A binder for this site on a tail fiber assembly protein from Enterobacterales faced a mixed chemical surface. Aromatic rings and small nonpolar side chains lay among charged residues and serine-containing loops, so covering the site meant burying hydrophobic groups while finding partners for polar ones that would otherwise meet water. All structures and binding outcomes described here were computed, not measured.

Target sequence: METYSYSAATNAFYADSMRESYTHWPSDALEVSEDIFATYSGASPEGKVRVASKKGLPAWIDIPAPSPEEYRKQAEMKLSELITQANQEIQPLQYALELNMANDEEIQLYNAWRRYSVLLRRADISTAPNVEWPISPA

Starting design, a 65-residue minibinder: SPSPMSPEAPDLPARLVFLAQEAPNREKAMEAAREVIQSGVDEGIDLDPERLMRLFEGKLDELEQ

In silico complex, binder last:
């Protein structure tokens, strides 16, 4: 019969039969029921994360929503990535236009990516996480 | 720099022991264990996969007795 222990200090489960294989066995590890192990040791329910409760047992909590500052940082990173992508798409199309080698499809893409780049720079990221992102041509 | 979460991954040996009990046969147990261990390595956990695999095989041997 396999038994398992849980440590609130490490927020982790340990197999009692393998105790000698662990580098460090927490002093607060206490044996828990198989039901507790089965419930909390695997994949968490969607939107939840395992934490140690005040009683020293595992529990699920909702993953906290990002703070307004975290949302703003995420929006800034997304904006930077989208601008970089737009520039990468524009450059070869611009060369084709400058060399008078662009076909009609390339001209249309060039104009679409440039319009998209303009709209990106006008996006109001202060509204994160509800930023109205322009639709990418690709 | 690797994720600060679970560099030793203490849950992993416990998950392997549980897996050894539930697998329908040794071949399936070994296959699942390799996947669990590889997932830990992919997450940046500093593991010794060969040592974990040897401990898992020893556990399977024990259960078959």
């Amino acid at each position: 019969m396999e038994t398992y222990s849980y440590s609130a200090a490490t927020n982790a489960f340990y197999a009692d039969s393998m105790r000698e294989s662990y580098t460090h066995w927490p002093s607060d590890a206490l044996e828990v029921s198989e039901d507790i192990f089965a419930t909390y040791s695997g994949a968490s329910p969607e939107g939840k994360v395992r934490v140690a409760s005040k009683k020293g047992l595992p529990a699920w909590i909702d993953i906290p929503a990002p703070s307004p500052e975290e949302y703003r940082k995420q929006a800034e990173m997304k904006l930077s990535e989208l601008i970089t992508q737009a520039n990468q798409e524009i450059q070869p199309l611009q060369y084709a236009l400058e060399l008078n080698m662009a076909n009609d499809e390339e001209i249309q893409l060039y104009n679409a990516w440039r319009r998209y780049s303009v709209l990106l720079r006008r996006a109001d990221i202060s509204t994160a996480p509800n930023v109205e992102w322009p639709i990418s041509p690709a | 720099s690797p994720s600060p979460m679970s560099p030793e991954a203490p849950d992993l040996p416990a998950r392997l022991v549980f897996l050894a009990q539930e697998a329908p046969n040794r071949e399936k147990a070994m296959e699942a264990a390799r996947e669990v261990i590889q997932s830990g390595v992919d997450e940046g956990i500093d593991l010794d996969p060969e040592r974990l695999m040897r401990l898992f095989e020893g556990k399977l041997d024990e259960l078959e007795q």

The starting design met the target through its first and third helices and served as the initial working design. Each mutant was made from the working design of the moment and compared with it.

The first mutant combined R15H and Q21N in helix 1. Binder Arg15 had hydrogen-bonded to the backbone of target Ser41, and binder Gln21 had rested against target Glu2. Predicted affinity decreased sharply, and the pair was discarded. The mutant could not be placed reliably on the target. A histidine may be too short to reach the backbone as arginine did, but this mutant alone could not separate the two swaps.

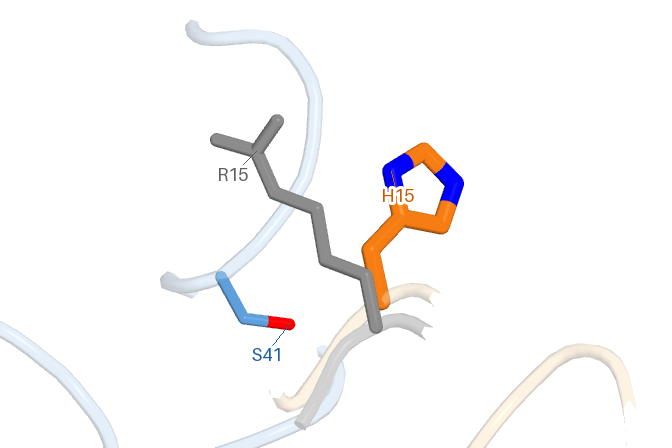
R15H overlaid on the earlier pose near target Ser41, with the old side chain in gray, the new one in orange and the target in blue. Dashes in these pictures mark polar contacts in a single prediction; the description keeps to bonds found in a majority of the models.

K59M replaced a helix 3 lysine that formed a salt bridge with target Glu2 and a hydrogen bond with target Ser17. The modelled interaction became much weaker, and the lysine stayed. No dependable bound arrangement emerged. Methionine has a similar length but lacks the charged amino group, which suggested that the polar tip was what mattered here.

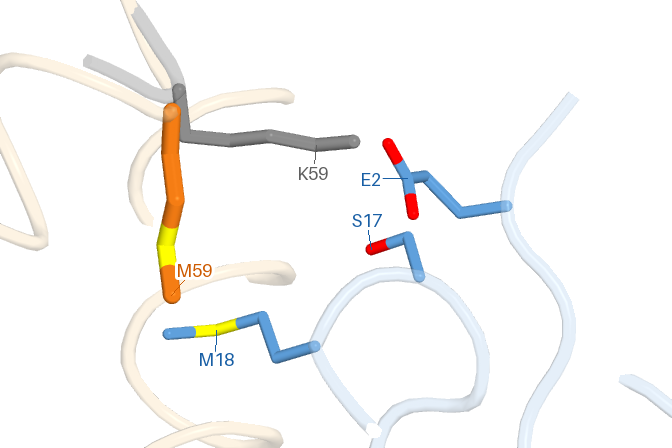
K59M overlaid on the earlier pose, with target Glu2, Ser17 and Met18.

In helix 1, P10L exchanged a proline that lay against target Ala12 and Tyr14. The swap was predicted to be beneficial and entered the working design. The leucine kept only the Ala12 contact, while binder Pro7 gained one with target Asn11. These contacts did not clearly explain the gain. Leucine favors helices and has the backbone NH that proline lacks, so it may have helped this stretch settle against the target.

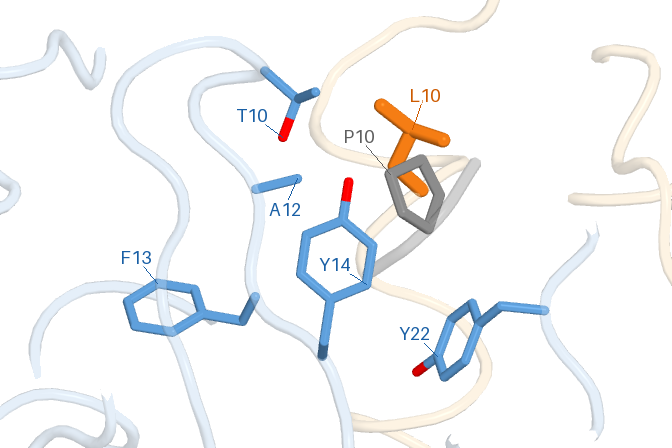
P10L with target Thr10, Ala12, Phe13, Tyr14 and Tyr22.

A14K altered a helix 1 alanine that, in the starting model, sat among target Tyr4, Phe13, Tyr14, Ala15 and Phe37. It was expected to reduce affinity greatly and was dropped. The prediction yielded no trustworthy complex. The alanine methyl group probably filled a shallow aromatic pocket that had neither room for lysine nor a good way to solvate its charge.

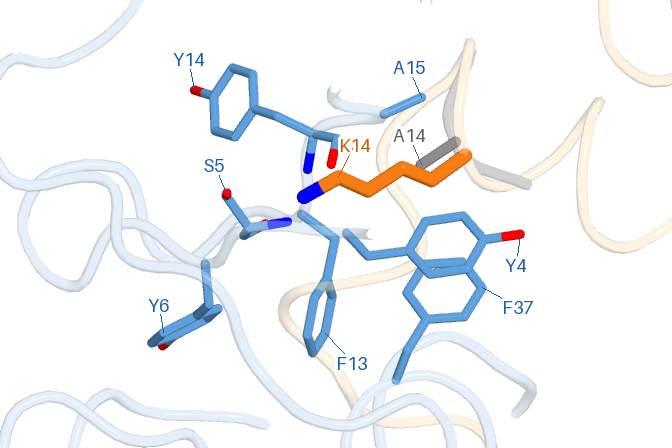
A14K overlaid on the earlier pose, among target residues including Tyr4, Phe13, Tyr14 and Phe37.

L47Q changed a binder loop leucine that only grazed target Ser21 and Tyr22. The swap was predicted to be strongly deleterious, so the leucine was retained. The binding mode became uncertain, and the faint original contacts could not account for so large an effect. The leucine may instead have supported the binder's own fold in a way that polar glutamine could not.

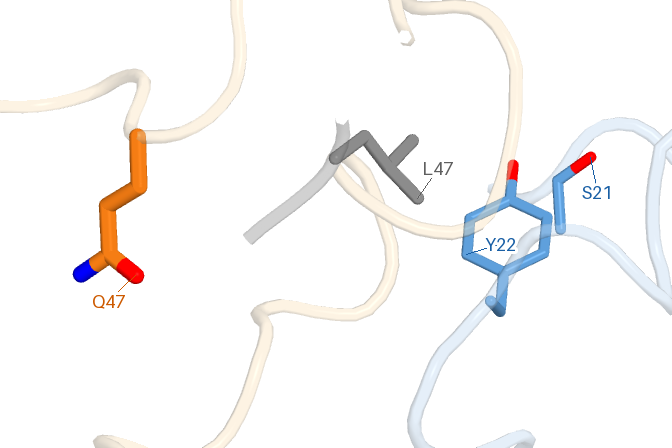
L47Q overlaid on the earlier pose, beside target Ser21 and Tyr22.

Q21N was then made alone, at a point when the helix 1 glutamine touched target Glu2 and hydrogen-bonded to target Tyr4. Predicted affinity increased, and the swap joined P10L in the working design. Binder Asn21 gave up the bond to Tyr4 but stayed against Glu2 and formed a hydrogen bond with it. The shorter amide was apparently better placed for that partner. This result also pointed to R15H as the likely cause of the first mutant's loss, although the background now differed at binder position 10.

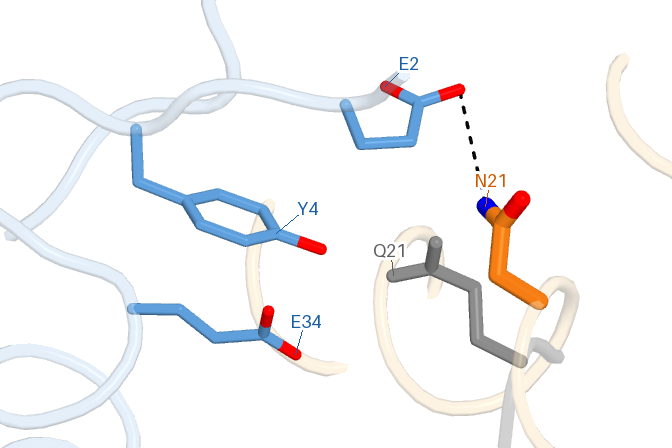
Q21N with target Glu2, Tyr4 and Glu34.

P13A substituted alanine for a helix 1 proline that leaned on target Tyr22. The modelled interaction weakened markedly, and the proline was kept. No well-defined complex was obtained. Proline rings often stack favorably against aromatic side chains, and alanine probably supplied neither that surface nor the same backbone constraint.

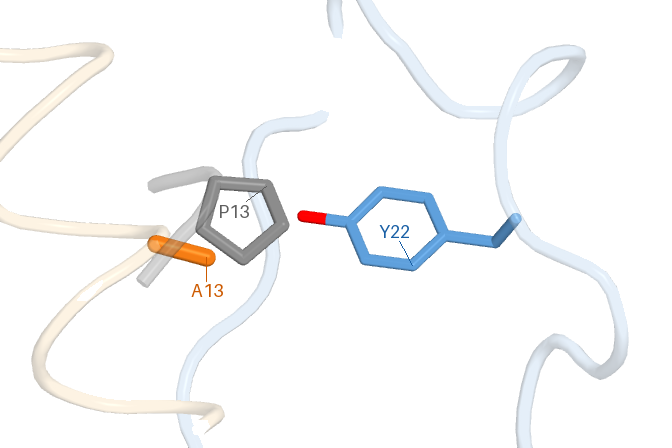
P13A overlaid on the earlier pose, next to target Tyr22.

The next mutant paired P7N in helix 1 with R51K in helix 3. Binder Pro7 had touched target Asn11, and binder Arg51 had hydrogen-bonded to the backbone of target Ser21. Together the swaps were expected to enhance affinity greatly, and both were carried forward.

Binder Asn7 hydrogen-bonded to target Ser44 and the backbone of target Gly42, and lay against Gly42 and target Arg50. Its neighbors engaged the same loop: binder Glu8 met target Gly42 and Ala43, and binder Asp11 added a hydrogen bond to the Gly42 backbone. In helix 3, binder Lys51 touched target Glu20 and bonded to its backbone. The new polar network plausibly anchored the start of helix 1, but neither swap was tested alone, so the gain belonged to the pair.

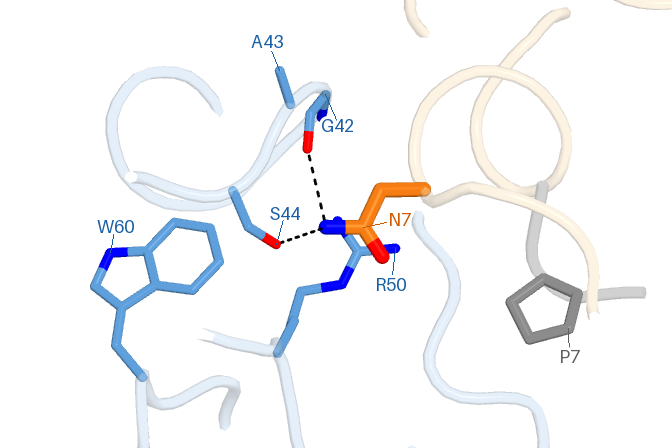
P7N with the old binder overlaid on the new pose, showing target Gly42, Ala43, Ser44, Arg50 and Trp60.

K59E reversed the charge of the helix 3 lysine that was paired with target Glu2. Predicted affinity fell steeply, leaving the working design unchanged. The new glutamate sat close to the like charge of Glu2. Binder Lys51 also lost its contacts with target Glu20, and the backbone of binder Asp46 lost a hydrogen bond to target Thr23. With both a neutral and an acidic replacement disfavored, this position appeared to need a positive charge.

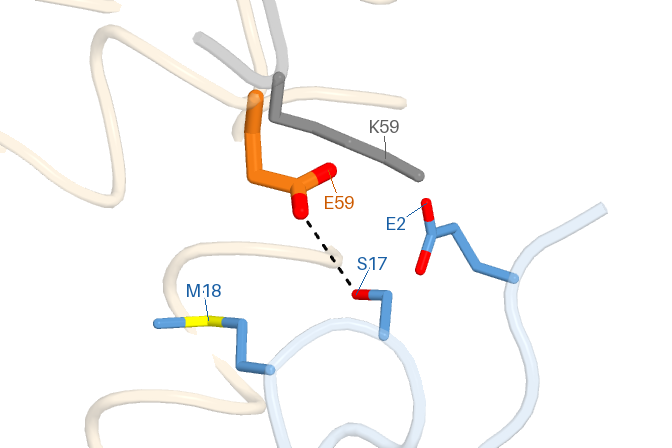
K59E with target Glu2, Ser17 and Met18.

A14M and L47W were introduced together. Binder Ala14 had nestled against target Tyr4, Phe13, Tyr14 and Phe37, while binder Leu47 had brushed target Ser21, Tyr22 and Thr23. The combination was predicted to be highly deleterious and was set aside. Its position on the target could not be established with confidence. Both swaps added bulk, which could have crowded the aromatic pocket, disturbed the binder's loop, or both.

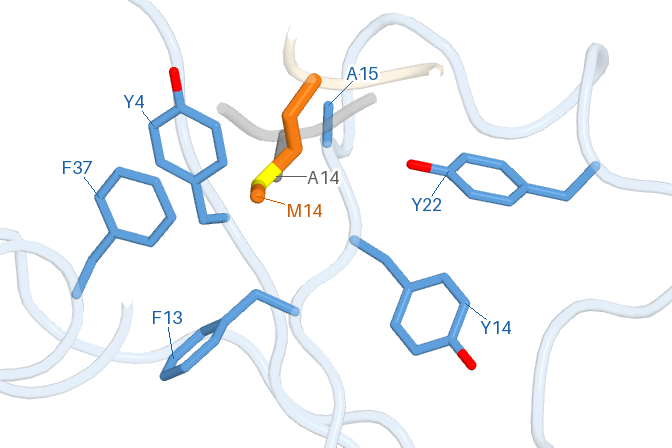
A14M with target Tyr4, Phe13, Tyr14, Ala15, Tyr22 and Phe37.

P13L replaced the helix 1 proline that by now contacted target Met18 as well as Tyr22. The modelled interaction became far weaker, and the swap was not adopted. The leucine reached only Tyr22, and the binder shifted on the target. Binder Asn7 left target Gly42 and Ser44 for the backbone of target Thr10, while binder Leu10 met target Tyr14 and Tyr22. Since both smaller and larger nonpolar residues fared poorly, the shape and rigidity of proline probably mattered more than hydrophobicity.

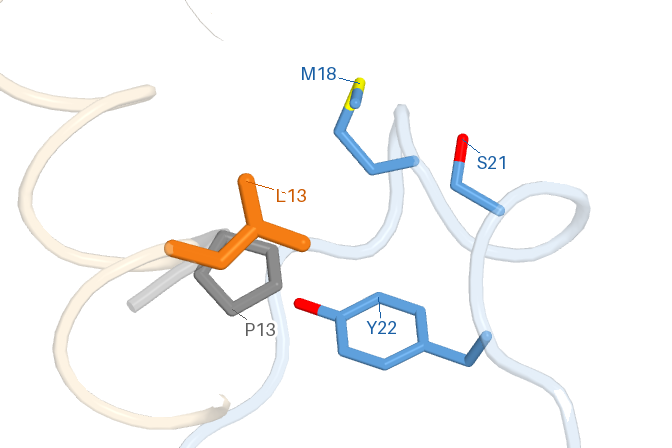
P13L with target Met18, Ser21 and Tyr22.

Another mutant carried N7T and P13M, both in helix 1. The asparagine had engaged target Gly42, Ser44 and Arg50, and the proline had rested on target Met18 and Tyr22. Predicted affinity decreased substantially, and neither swap was kept. Binder Met13 touched target Met18, Ser21 and Tyr22, and binder Thr7 bonded to the backbone of target Thr10 and touched target Ala12. Binder Leu10 gained packing, but binder Glu8 lost its packing against target Gly42 and Ala43, as did binder Asp11 against target Phe13. As with P13L, new contacts seemed not to repay departure from the target's Gly42 loop, though the share of each swap was unknown.

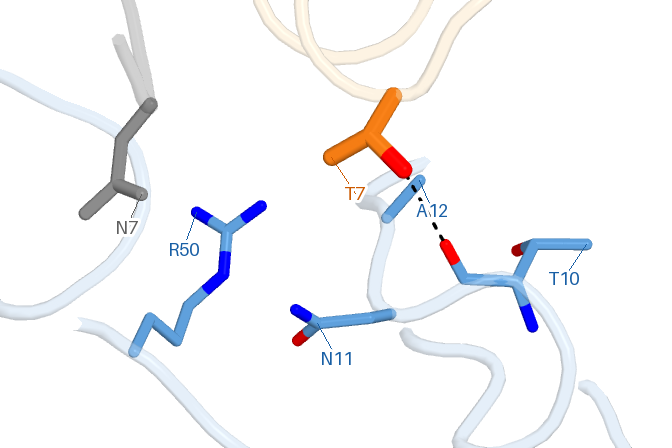
N7T with the old binder overlaid on the new pose, showing target Thr10, Asn11, Ala12 and Arg50.

A14N placed an amide where the binder's alanine met target Tyr4, Phe13, Tyr14 and Phe37. The swap was expected to reduce affinity severely, and the alanine remained. No credible docked structure resulted. Although uncharged and shorter than lysine, asparagine was probably still too large, and its polar groups would be costly to bury among aromatic rings.

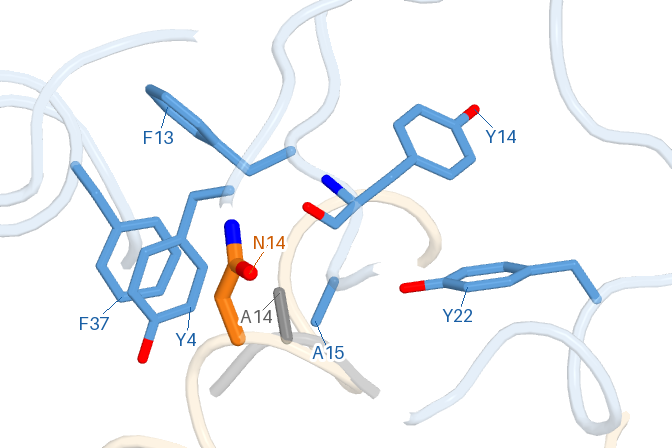
A14N overlaid on the earlier pose, among target residues including Tyr4, Phe13, Tyr14 and Phe37.

L10V exchanged a helix 1 leucine that now made only glancing contact with target Thr10, Asn11, Ala12, Phe13 and Arg50. A large decrease in predicted affinity followed, so the leucine stayed. The valine packed against Ala12, but binder Lys51 and Leu55 both lost contact with target Glu20. The local contacts offered little explanation. Beta-branched valine, like proline, suits a helix less well than leucine, so backbone preference may underlie both results at this position.

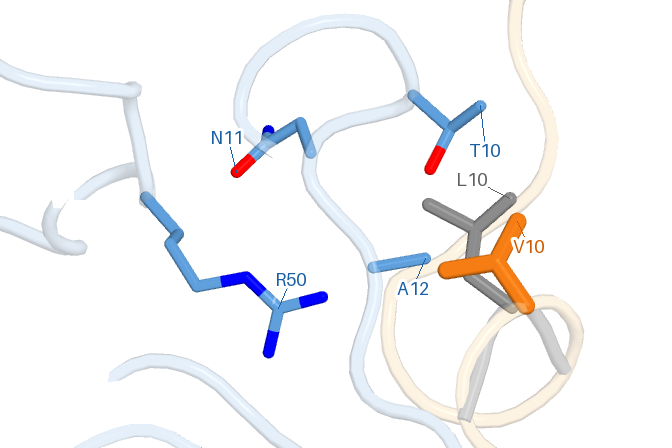
L10V with target Thr10, Asn11, Ala12 and Arg50.

A14R put arginine in place of the alanine facing target Tyr4, Phe13, Tyr14 and Phe37. It was predicted to be strongly deleterious and was rejected. The model did not settle on a reliable binding geometry. Arginine can interact well with aromatic rings, but only if it has space. Every replacement tried here was larger than alanine, making a tight size limit the simplest reading.

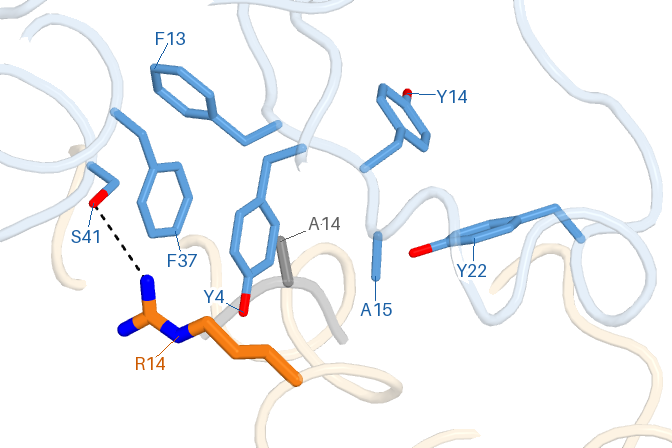
A14R with target residues including Tyr4, Phe13, Tyr14, Phe37 and Ser41.

D11E lengthened a helix 1 aspartate that touched target Phe13, hydrogen-bonded to the backbones of target Phe13 and Gly42, and formed a salt bridge with target Arg50. The modelled interaction got much weaker, and the aspartate was retained. The glutamate preserved the Phe13 and Arg50 interactions and added contact with target Ala12, but lost the bond to Gly42. Binder Asn7 also moved from target Gly42 and Ser44 to target Asn11 and Ala12. One extra methylene group apparently displaced the polar network even though the charge was conserved.

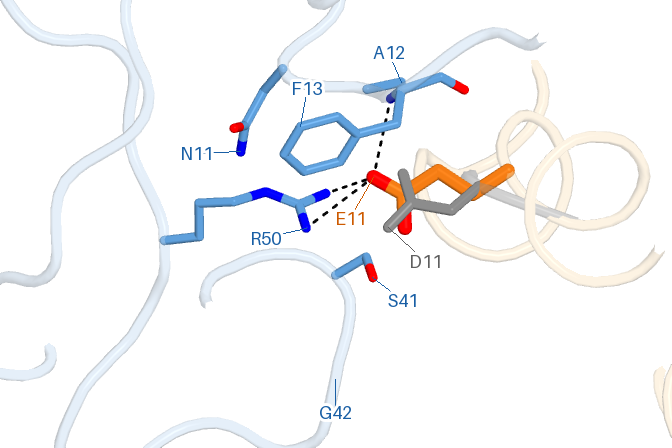
D11E with target Asn11, Ala12, Phe13, Ser41, Gly42 and Arg50.

The best design overall carried P7N, P10L, Q21N and R51K. Its interface was modelled with confidence, and its predicted affinity was far higher than that of the starting design.

Final sequence: SPSPMSNEALDLPARLVFLANEAPNREKAMEAAREVIQSGVDEGIDLDPEKLMRLFEGKLDELEQ

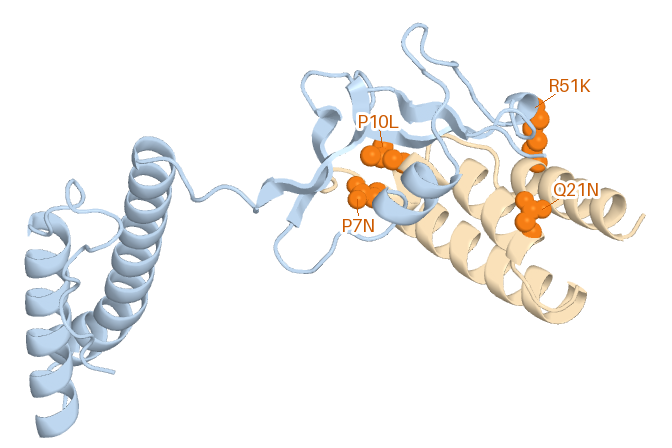
The whole final complex, with the target in pale blue, the binder in pale orange and the side chains that differ from the start as orange spheres.

Overall, the predictions favored a binder whose first helix fitted the target's aromatic surface closely. This called for a small residue, Ala14, against target Tyr4, Phe13, Tyr14 and Phe37, and the ring of binder Pro13 against target Met18 and Tyr22. Binder Val17 and Phe18 extended the nonpolar face but were never varied. Around this core, short polar side chains were preferred: binder Asp11 linking target Arg50 with the Phe13 and Gly42 backbones, binder Asn21 beside target Glu2, and binder Asn7 at target Gly42 and Ser44, this last supported only in combination with binder Lys51 at target Glu20. The predictions also favored the positive charge of binder Lys59 opposite target Glu2, probably binder Arg15 at target Ser41, and leucine at binder positions 10 and 47 despite their sparse contacts. They argued against bulk at binder position 14, replacing the proline at 13, a neutral or acidic residue at 59, and even conservative swaps that drew the start of helix 1 away from the target's Gly42 loop.